Scientist: How does a helix fit a surface that mixes lysines and arginines with tyrosines and greasy side chains? The target is a putative beta-lactamase-inhibitor-like PepSY-like domain-containing protein from Chitinophagaceae.

The target sequence: MKNTFFLICTGLMLTVGAQAQTKKKSASVKAKVSVPESVDASFKTNFAVAEGNKWSKNYTGNYVATFKNADSRTQVSEFNPAGIWVKSKTTFDVANPLPENITTAVQTKYAGSTINELEKVEIAGMTPYYRVKLTTADTKTKEIILNEEGSMVRL

The starting 86-residue minibinder: DDEEIEEIEKVLDQLQEDLQDMMVRVRRVKLPVSLKEIEFRMEVVKKAIKRLSKYKSERARKLIEKLSEVFEKLAEIYEEQKKAQQ

Backbone model:
């Protein structure tokens, strides 16, 4: 599973000119996204300890920052052009311990399952929720949504 | 060409994420989504499908199918929001 924001950045790889050859996707060069001062200021205010931020612009015209947050997790945060924060998504490394309430909830509902991806979603005006991709004991893949307490959010 | 198809695949990924976020907002939290925001995204999908219609590849055909599924879900949310705001 991949970050949707990352894929949009790839779409701006080429402008003009031929390249001799490239063995890796890193050979592509994307134009730097210029952000309004309001967006940059809002980012610095909301995520003062962020590392390695890269800006892109998504299909809605909003600006998206991709960075390592204070917990060294990859986070994407979206701002409208006026600098108002819209949403964030944080990706957990499933090789490390995950929040106990989440792992307990998953095992309660799907005994013997394995969590393949865990993302925390934060949207302005809402309490956070978690997107969980798992493989059940009978080898089926599922995606579920849990609130912060670990209760299933049905869609 | 492959570059345009790849661009639209990235837009689809973002649309699918936005769609899931909308479903959580309107169906679980009961936080409304404006009809204009839904209409905008439906128009994005329609334009993407139109751009893909010139390609004959299996990649383009499957992408059109996925975009059509997103359109149907957006239309469903649109009607839900229209009723909720009456």
């Amino acid at each position: 599973m991949k970050n949707t924001f990352f894929l949009i950045c790839t779409g701006l790889m080429l402008t003009v000119g031929a390249q001799a050859q490239t063995k890796k996707k890193s050979a592509s060069v994307k134009a730097k996204v210029s952000v309004p001062e309001s967006v940059d200021a809002s980012f610095k205010t909301n995520f003062a300890v962020a590392e390695g931020n890269k800006w892109s612009k998504n299909y809605t015209g909003n600006y998206v920052a991709t960075f390592k947050n204070a917990d060294s997790r990859t986070q994407v945060s979206e701002f409208n052009p006026a600098g108002i924060w819209v949403k964030s998504k944080t990706t957990f490394d499933v090789a490390n311990p995950l929040p106990e309430n989440i792992t307990t909830a998953v095992q309660t509902k799907y005994a013997g399952s394995t969590i393949n991806e865990l993302e925390k979603v934060e949207i302005a005006g809402m309490t956070p929720y978690y997107r969980v991709k798992l493989t059940t004991a009978d080898t089926k893949t599922k995606e579920i949504i849990l609130n912060e307490e670990g209760s299933m959010v049905r869609l | 060409d492959d570059e345009e198809i790849e661009e639209i695949e990235k837009v689809l990924d973002q649309l699918q994420e936005d769609l899931q976020d909308m479903m959580v907002r309107v169906r679980r939290v009961k936080l409304p989504v404006s009809l204009k925001e839904i209409e905008f995204r439906m128009e994005v999908v329609k334009k993407a499908i139109k751009r893909l219609s010139k390609y004959k590849s299996e990649r383009a055909r499957k992408l059109i199918e996925k975009l059509s599924e997103v359109f149907e879900k957006l239309a469903e949310i649109y009607e839900e929001q229209k009723k909720a705001q009456q």

Colleague: Burying charged groups costs hydration unless they find partners, while nonpolar groups need a close fit. All the structures and binding changes here come from computation, not measurement.

Scientist: With the starting design as the baseline, what does L15M/D21S do?

Colleague: Binder L15 rests on target Y59. D21 forms salt bridges with target K87 and R131, touches I123 and hydrogen-bonds to Y129. The variant is predicted to bind about equally well, so the baseline stays. In a shifted pose, M15 keeps the tyrosine contact, while S21 only grazes the target. The contacts don't explain why losing the bridges is tolerated.

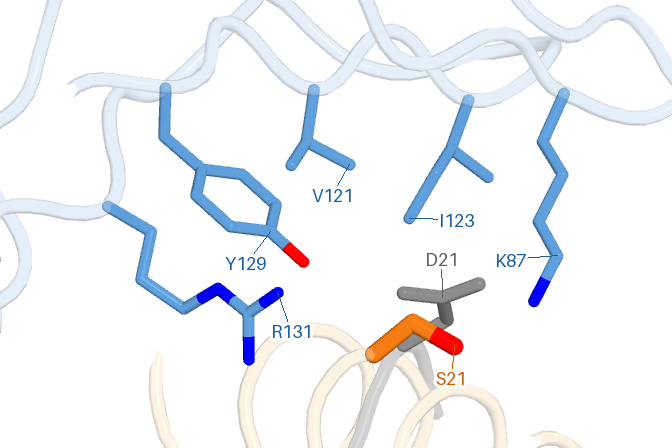
D21S near target K87, Y129 and R131, with the old side chain gray, the new one orange and target residues blue. The close-ups each come from a single predicted structure, whose polar contacts are dashed; the text follows the consensus of the predictions, so the two can differ.

Scientist: And Q14M/E17I/M23L?

Colleague: Q14 touches target N58 and Y59, hydrogen-bonding to the latter's backbone. E17 pairs with target K89 and R131, and M23 meets target L155. This is predicted to bind far worse and is dropped. The binder moves, M14 lacks the hydrogen bond, I17 has no salt bridges, and L23 loses steady contact. Removing polar partners probably hurts, though no substitution is isolated.

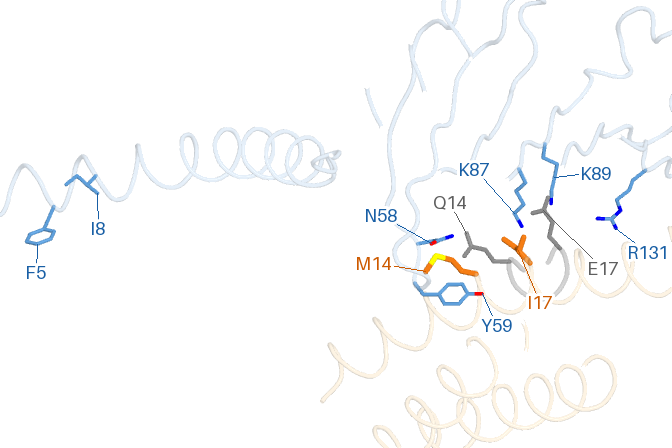
Q14M/E17I with target N58, Y59, K89 and R131.

Scientist: What about Q14E/Q20T/R25K?

Colleague: Q14 has that backbone bond, Q20 hydrogen-bonds to target R131 and E143, and R25 lies against target M126. Predicted to bind better, this becomes the baseline. E14 touches target Y59, T20 meets target I145, and K25 keeps the methionine contact. As the pose shifts, binder E17 gains packing and a backbone hydrogen bond with target R131. The helix may sit more favorably, but the credit belongs to the set.

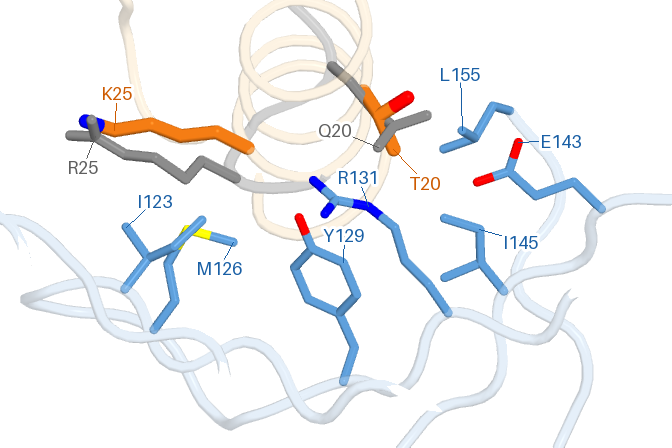
Q20T/R25K with target M126, R131, E143 and I145.

Scientist: How does E17L/K25M/F40V fare?

Colleague: E17 bridges target K89 and R131, K25 touches target M126, and F40, on the second helix, covers target Y59 and T60. The variant is predicted to bind far worse and is discarded. No reliable arrangement emerges, so there are no new contacts to interpret. Replacing an acid beside basic residues with a hydrocarbon is again a plausible cause.

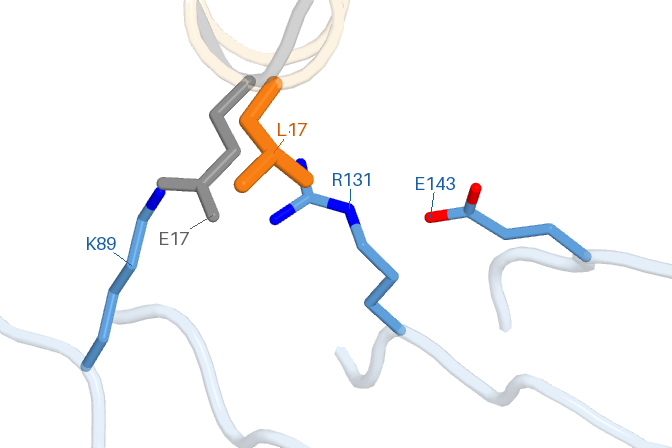
E17L with target K89, R131 and E143.

Scientist: And T20V/R41Y?

Colleague: T20 contacts target I145, while R41 both touches and hydrogen-bonds to target Y59. Predicted binding is essentially unchanged, and the baseline holds. Both replacements keep their packing in an altered pose, although the hydrogen bond goes and binder F40 leaves target Y59. That bond seems dispensable here.

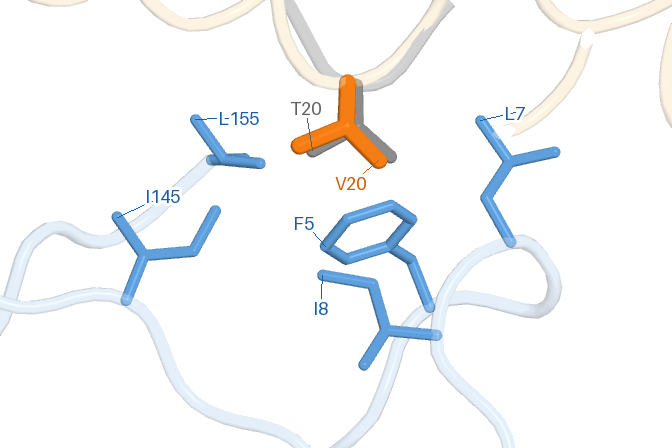
T20V near target I145 and L155, with the old binder laid onto the new pose.

Scientist: What happens with V11F/F40T?

Colleague: V11 and F40 both lean on target Y59, and F40 also reaches target T60. The pair is predicted to bind worse and is left behind. F11 still meets the tyrosine, but T40 makes no lasting contact, and the shifted binder loses E17's backbone bond. Threonine may be too short to reach the target loop.

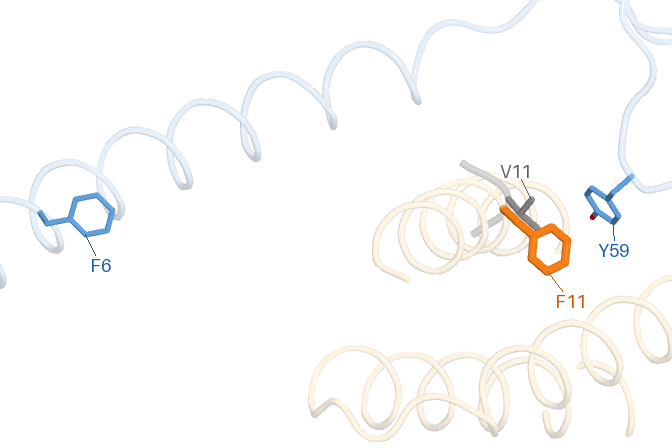
V11F beside target F6 and Y59.

Scientist: And L15Y/R28Q/F40N?

Colleague: L15 touches target Y59, R28 touches target V153, and F40 covers the same loop. This variant is predicted to bind worse, so the baseline remains. Y15 and Q28 retain their partners, but N40 disengages. The pose changes, costing V11's packing and hydrogen bonds from binder E17 and R41. Losing the ring at position 40 is a suspect shared with the previous variant.

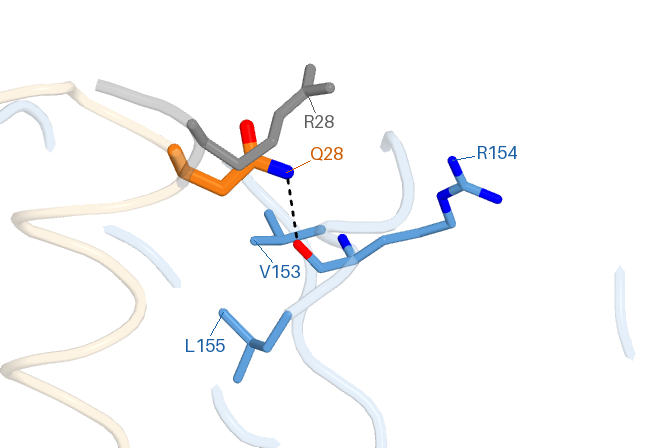
R28Q beside target V153, R154 and L155.

Scientist: What does D1G/V29Q do?

Colleague: D1 has no stable contact, and V29 sits against target M126. The result is predicted to bind better, and both substitutions enter the baseline. Q29 keeps that contact, adds target T127 and hydrogen-bonds to its backbone. In the adjusted pose, E14 bonds to the backbone of target Y59, E17 switches a salt bridge from target R131 to K87, and binder D18 loses its own to K87. Glutamine's reach and amide plausibly help, though G1 could contribute.

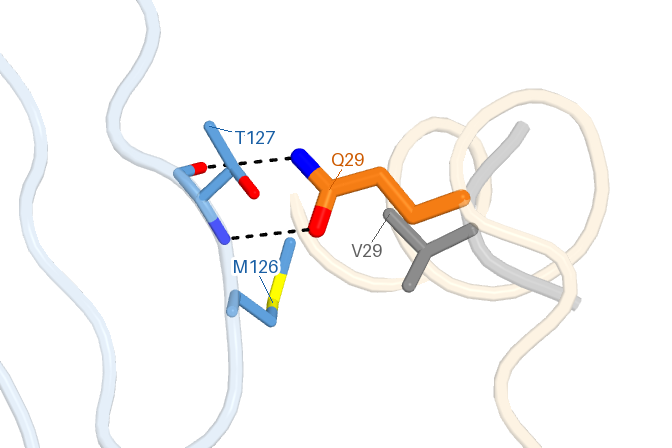
V29Q with target M126 and T127.

Scientist: How about D21N/F40Y?

Colleague: D21 still bridges target K87 and R131, and F40 rests on target Y59 and T60. Binding is predicted to be similar, so neither is adopted. N21 loses the bridges but keeps target I123 and Y129 as partners. Y40 preserves the packing and bonds to the backbone of target Y59. Either both substitutions are tolerated or their effects cancel.

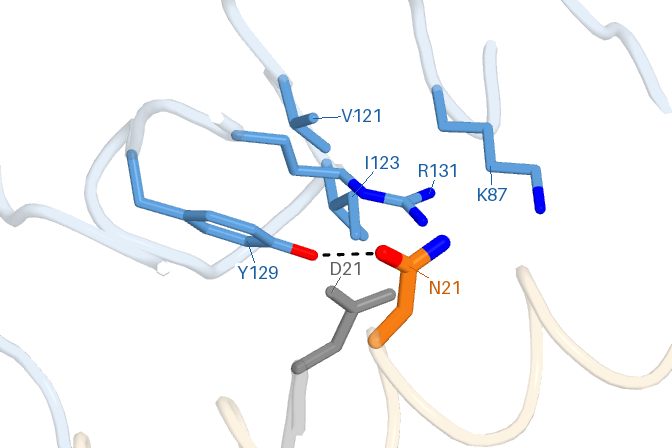
D21N among target K87, I123, Y129 and R131.

Scientist: And E14Y/V24Y/F40I?

Colleague: E14 bonds to the backbone of target Y59, V24 touches target M126 and Y129, and F40 covers target Y59 and T60. The combination is predicted to bind worse and is set aside. With the binder repositioned, Y24 also reaches target I145, V153 and L155, but Y14 lacks the backbone bond and I40 has no steady partner. Those losses may outweigh the wider packing.

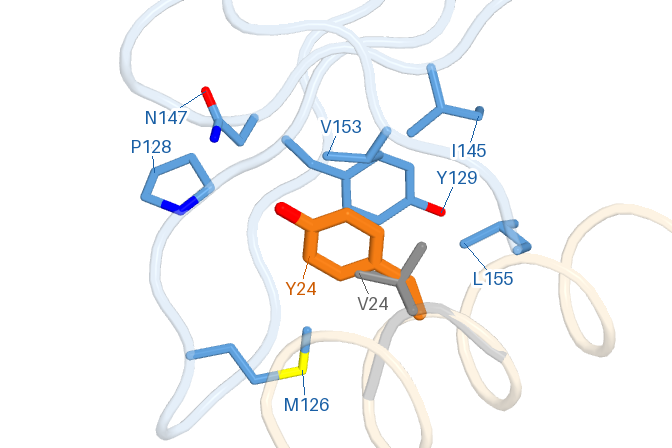
V24Y among target M126, Y129, I145, V153 and L155.

Scientist: What comes of D18H/K66E?

Colleague: D18 touches and hydrogen-bonds to target Y59, while K66, on the third helix, has no regular contact. The prediction shows no appreciable change, leaving the baseline in place. H18 keeps both interactions and E66 stays unengaged, though binder D21 loses its bridge to target R131. Histidine apparently substitutes as a polar partner.

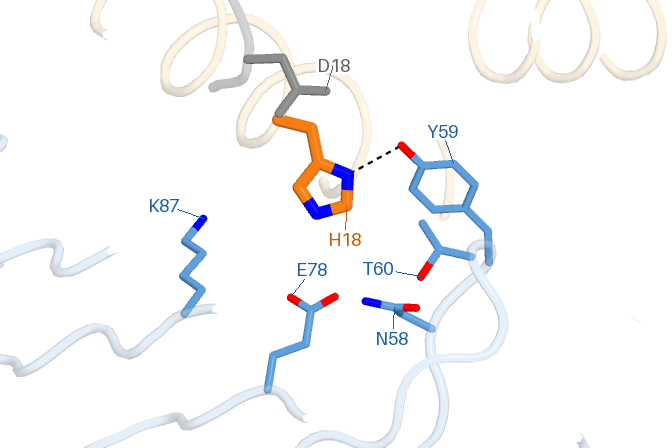
D18H near target Y59, E78 and K87.

Scientist: And M23A/R27K/R41Q?

Colleague: M23 touches target L155, R27 bonds to that leucine's backbone, and R41 bonds to target Y59. This is predicted to bind about as well and isn't carried forward. A23 still meets the leucine, K27 lets go, and Q41 keeps arginine's interactions. Binder D18 regains its bridge to target K87, perhaps offsetting the lost bond.

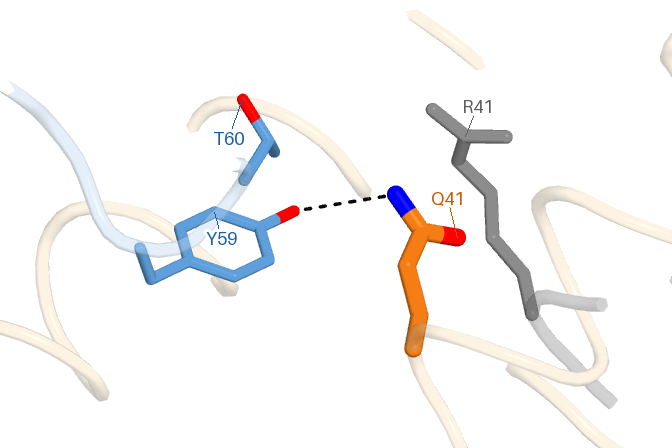
R41Q beside target Y59 and T60.

Scientist: What about L15I/E65A?

Colleague: L15 lies against target Y59, and E65 has no persistent contact. Predicted binding stays level, as does the choice of baseline. I15 keeps the packing and A65 remains unengaged. Binder V24 gains target L155, while R28 stops packing against target R154. Either leucine isomer seems adequate beside the ring.

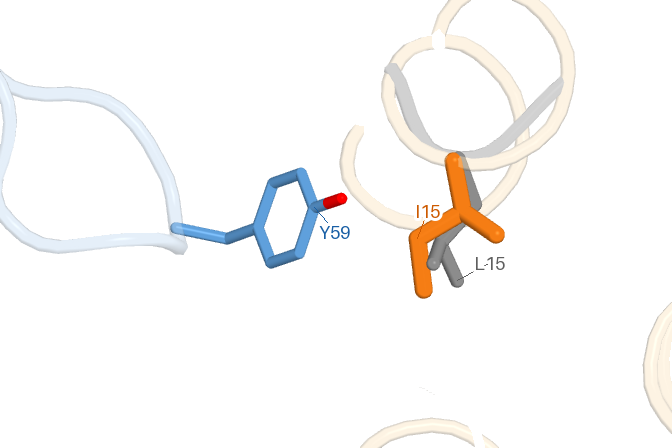
L15I beside target Y59.

Scientist: And S53K/E72D?

Colleague: Neither binder residue steadily touches the target. The variant is predicted to bind much like the baseline, which is retained. The pose moves, but neither replacement finds a partner, which probably explains the indifference.

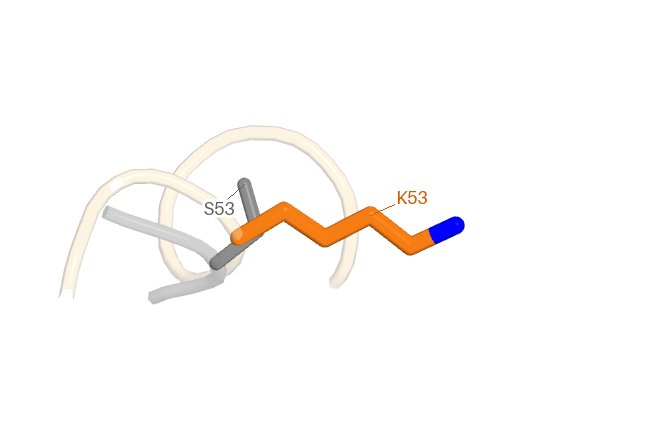
S53K, with no target residue close enough to draw.

Scientist: How does D18F/V24I/F40N fare?

Colleague: D18 bonds to target Y59, V24 meets target M126 and Y129, and F40 covers target Y59 and T60. This one is predicted to bind worse and is dropped. I24 adds target I145 and L155, but F18 only brushes the tyrosine and N40 loses contact. Binder E14's backbone bond and D21's bridge to target R131 also disappear. Extra packing again seems unable to repay a looser hold on the loop.

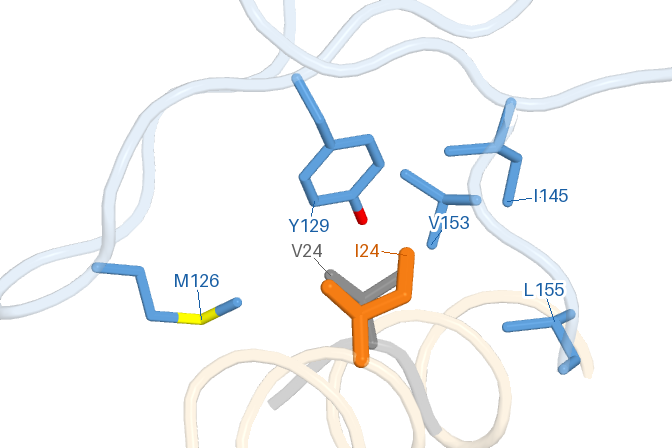
V24I among target M126, Y129, I145 and L155.

Scientist: Which design comes out best overall?

Colleague: The one carrying D1G/Q14E/Q20T/R25K/V29Q. It is predicted to bind better than the start, with a confidently modelled interface.

Its sequence: GDEEIEEIEKVLDELQEDLTDMMVKVRRQKLPVSLKEIEFRMEVVKKAIKRLSKYKSERARKLIEKLSEVFEKLAEIYEEQKKAQQ

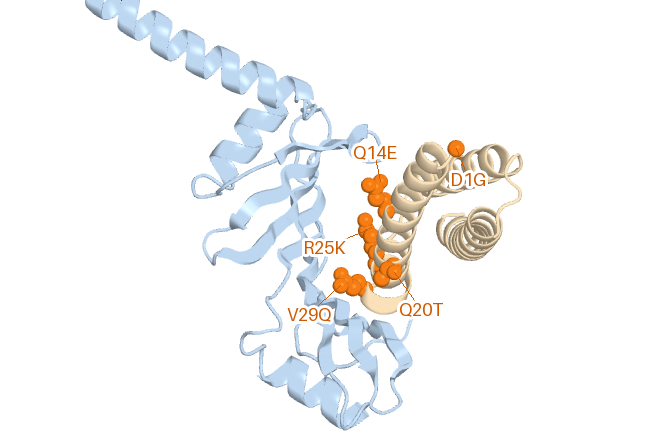
The final complex, with the target pale blue, the binder pale orange and side chains that differ from the start as orange spheres.

Scientist: So what does this target want from a binder?

Colleague: The predictions favor surrounding target Y59 with nonpolar side chains at binder positions 11, 15 and 44, hydrogen-bonding groups at 14 and 18, and an aromatic ring at 40. Position 41 is more permissive. Against the target's basic strands, they favor glutamate at binder 17, while 21 accepts small polar residues, charged or neutral. Farther along the helix, they favor compact packing at 20 and 24, and glutamine at 29 reaching the backbone of target T127.

They argue against hydrophobic replacements at 17 and nonaromatic ones at 40, even with added bulk at 24. Every variant combines substitutions, so these preferences for individual positions remain inferences.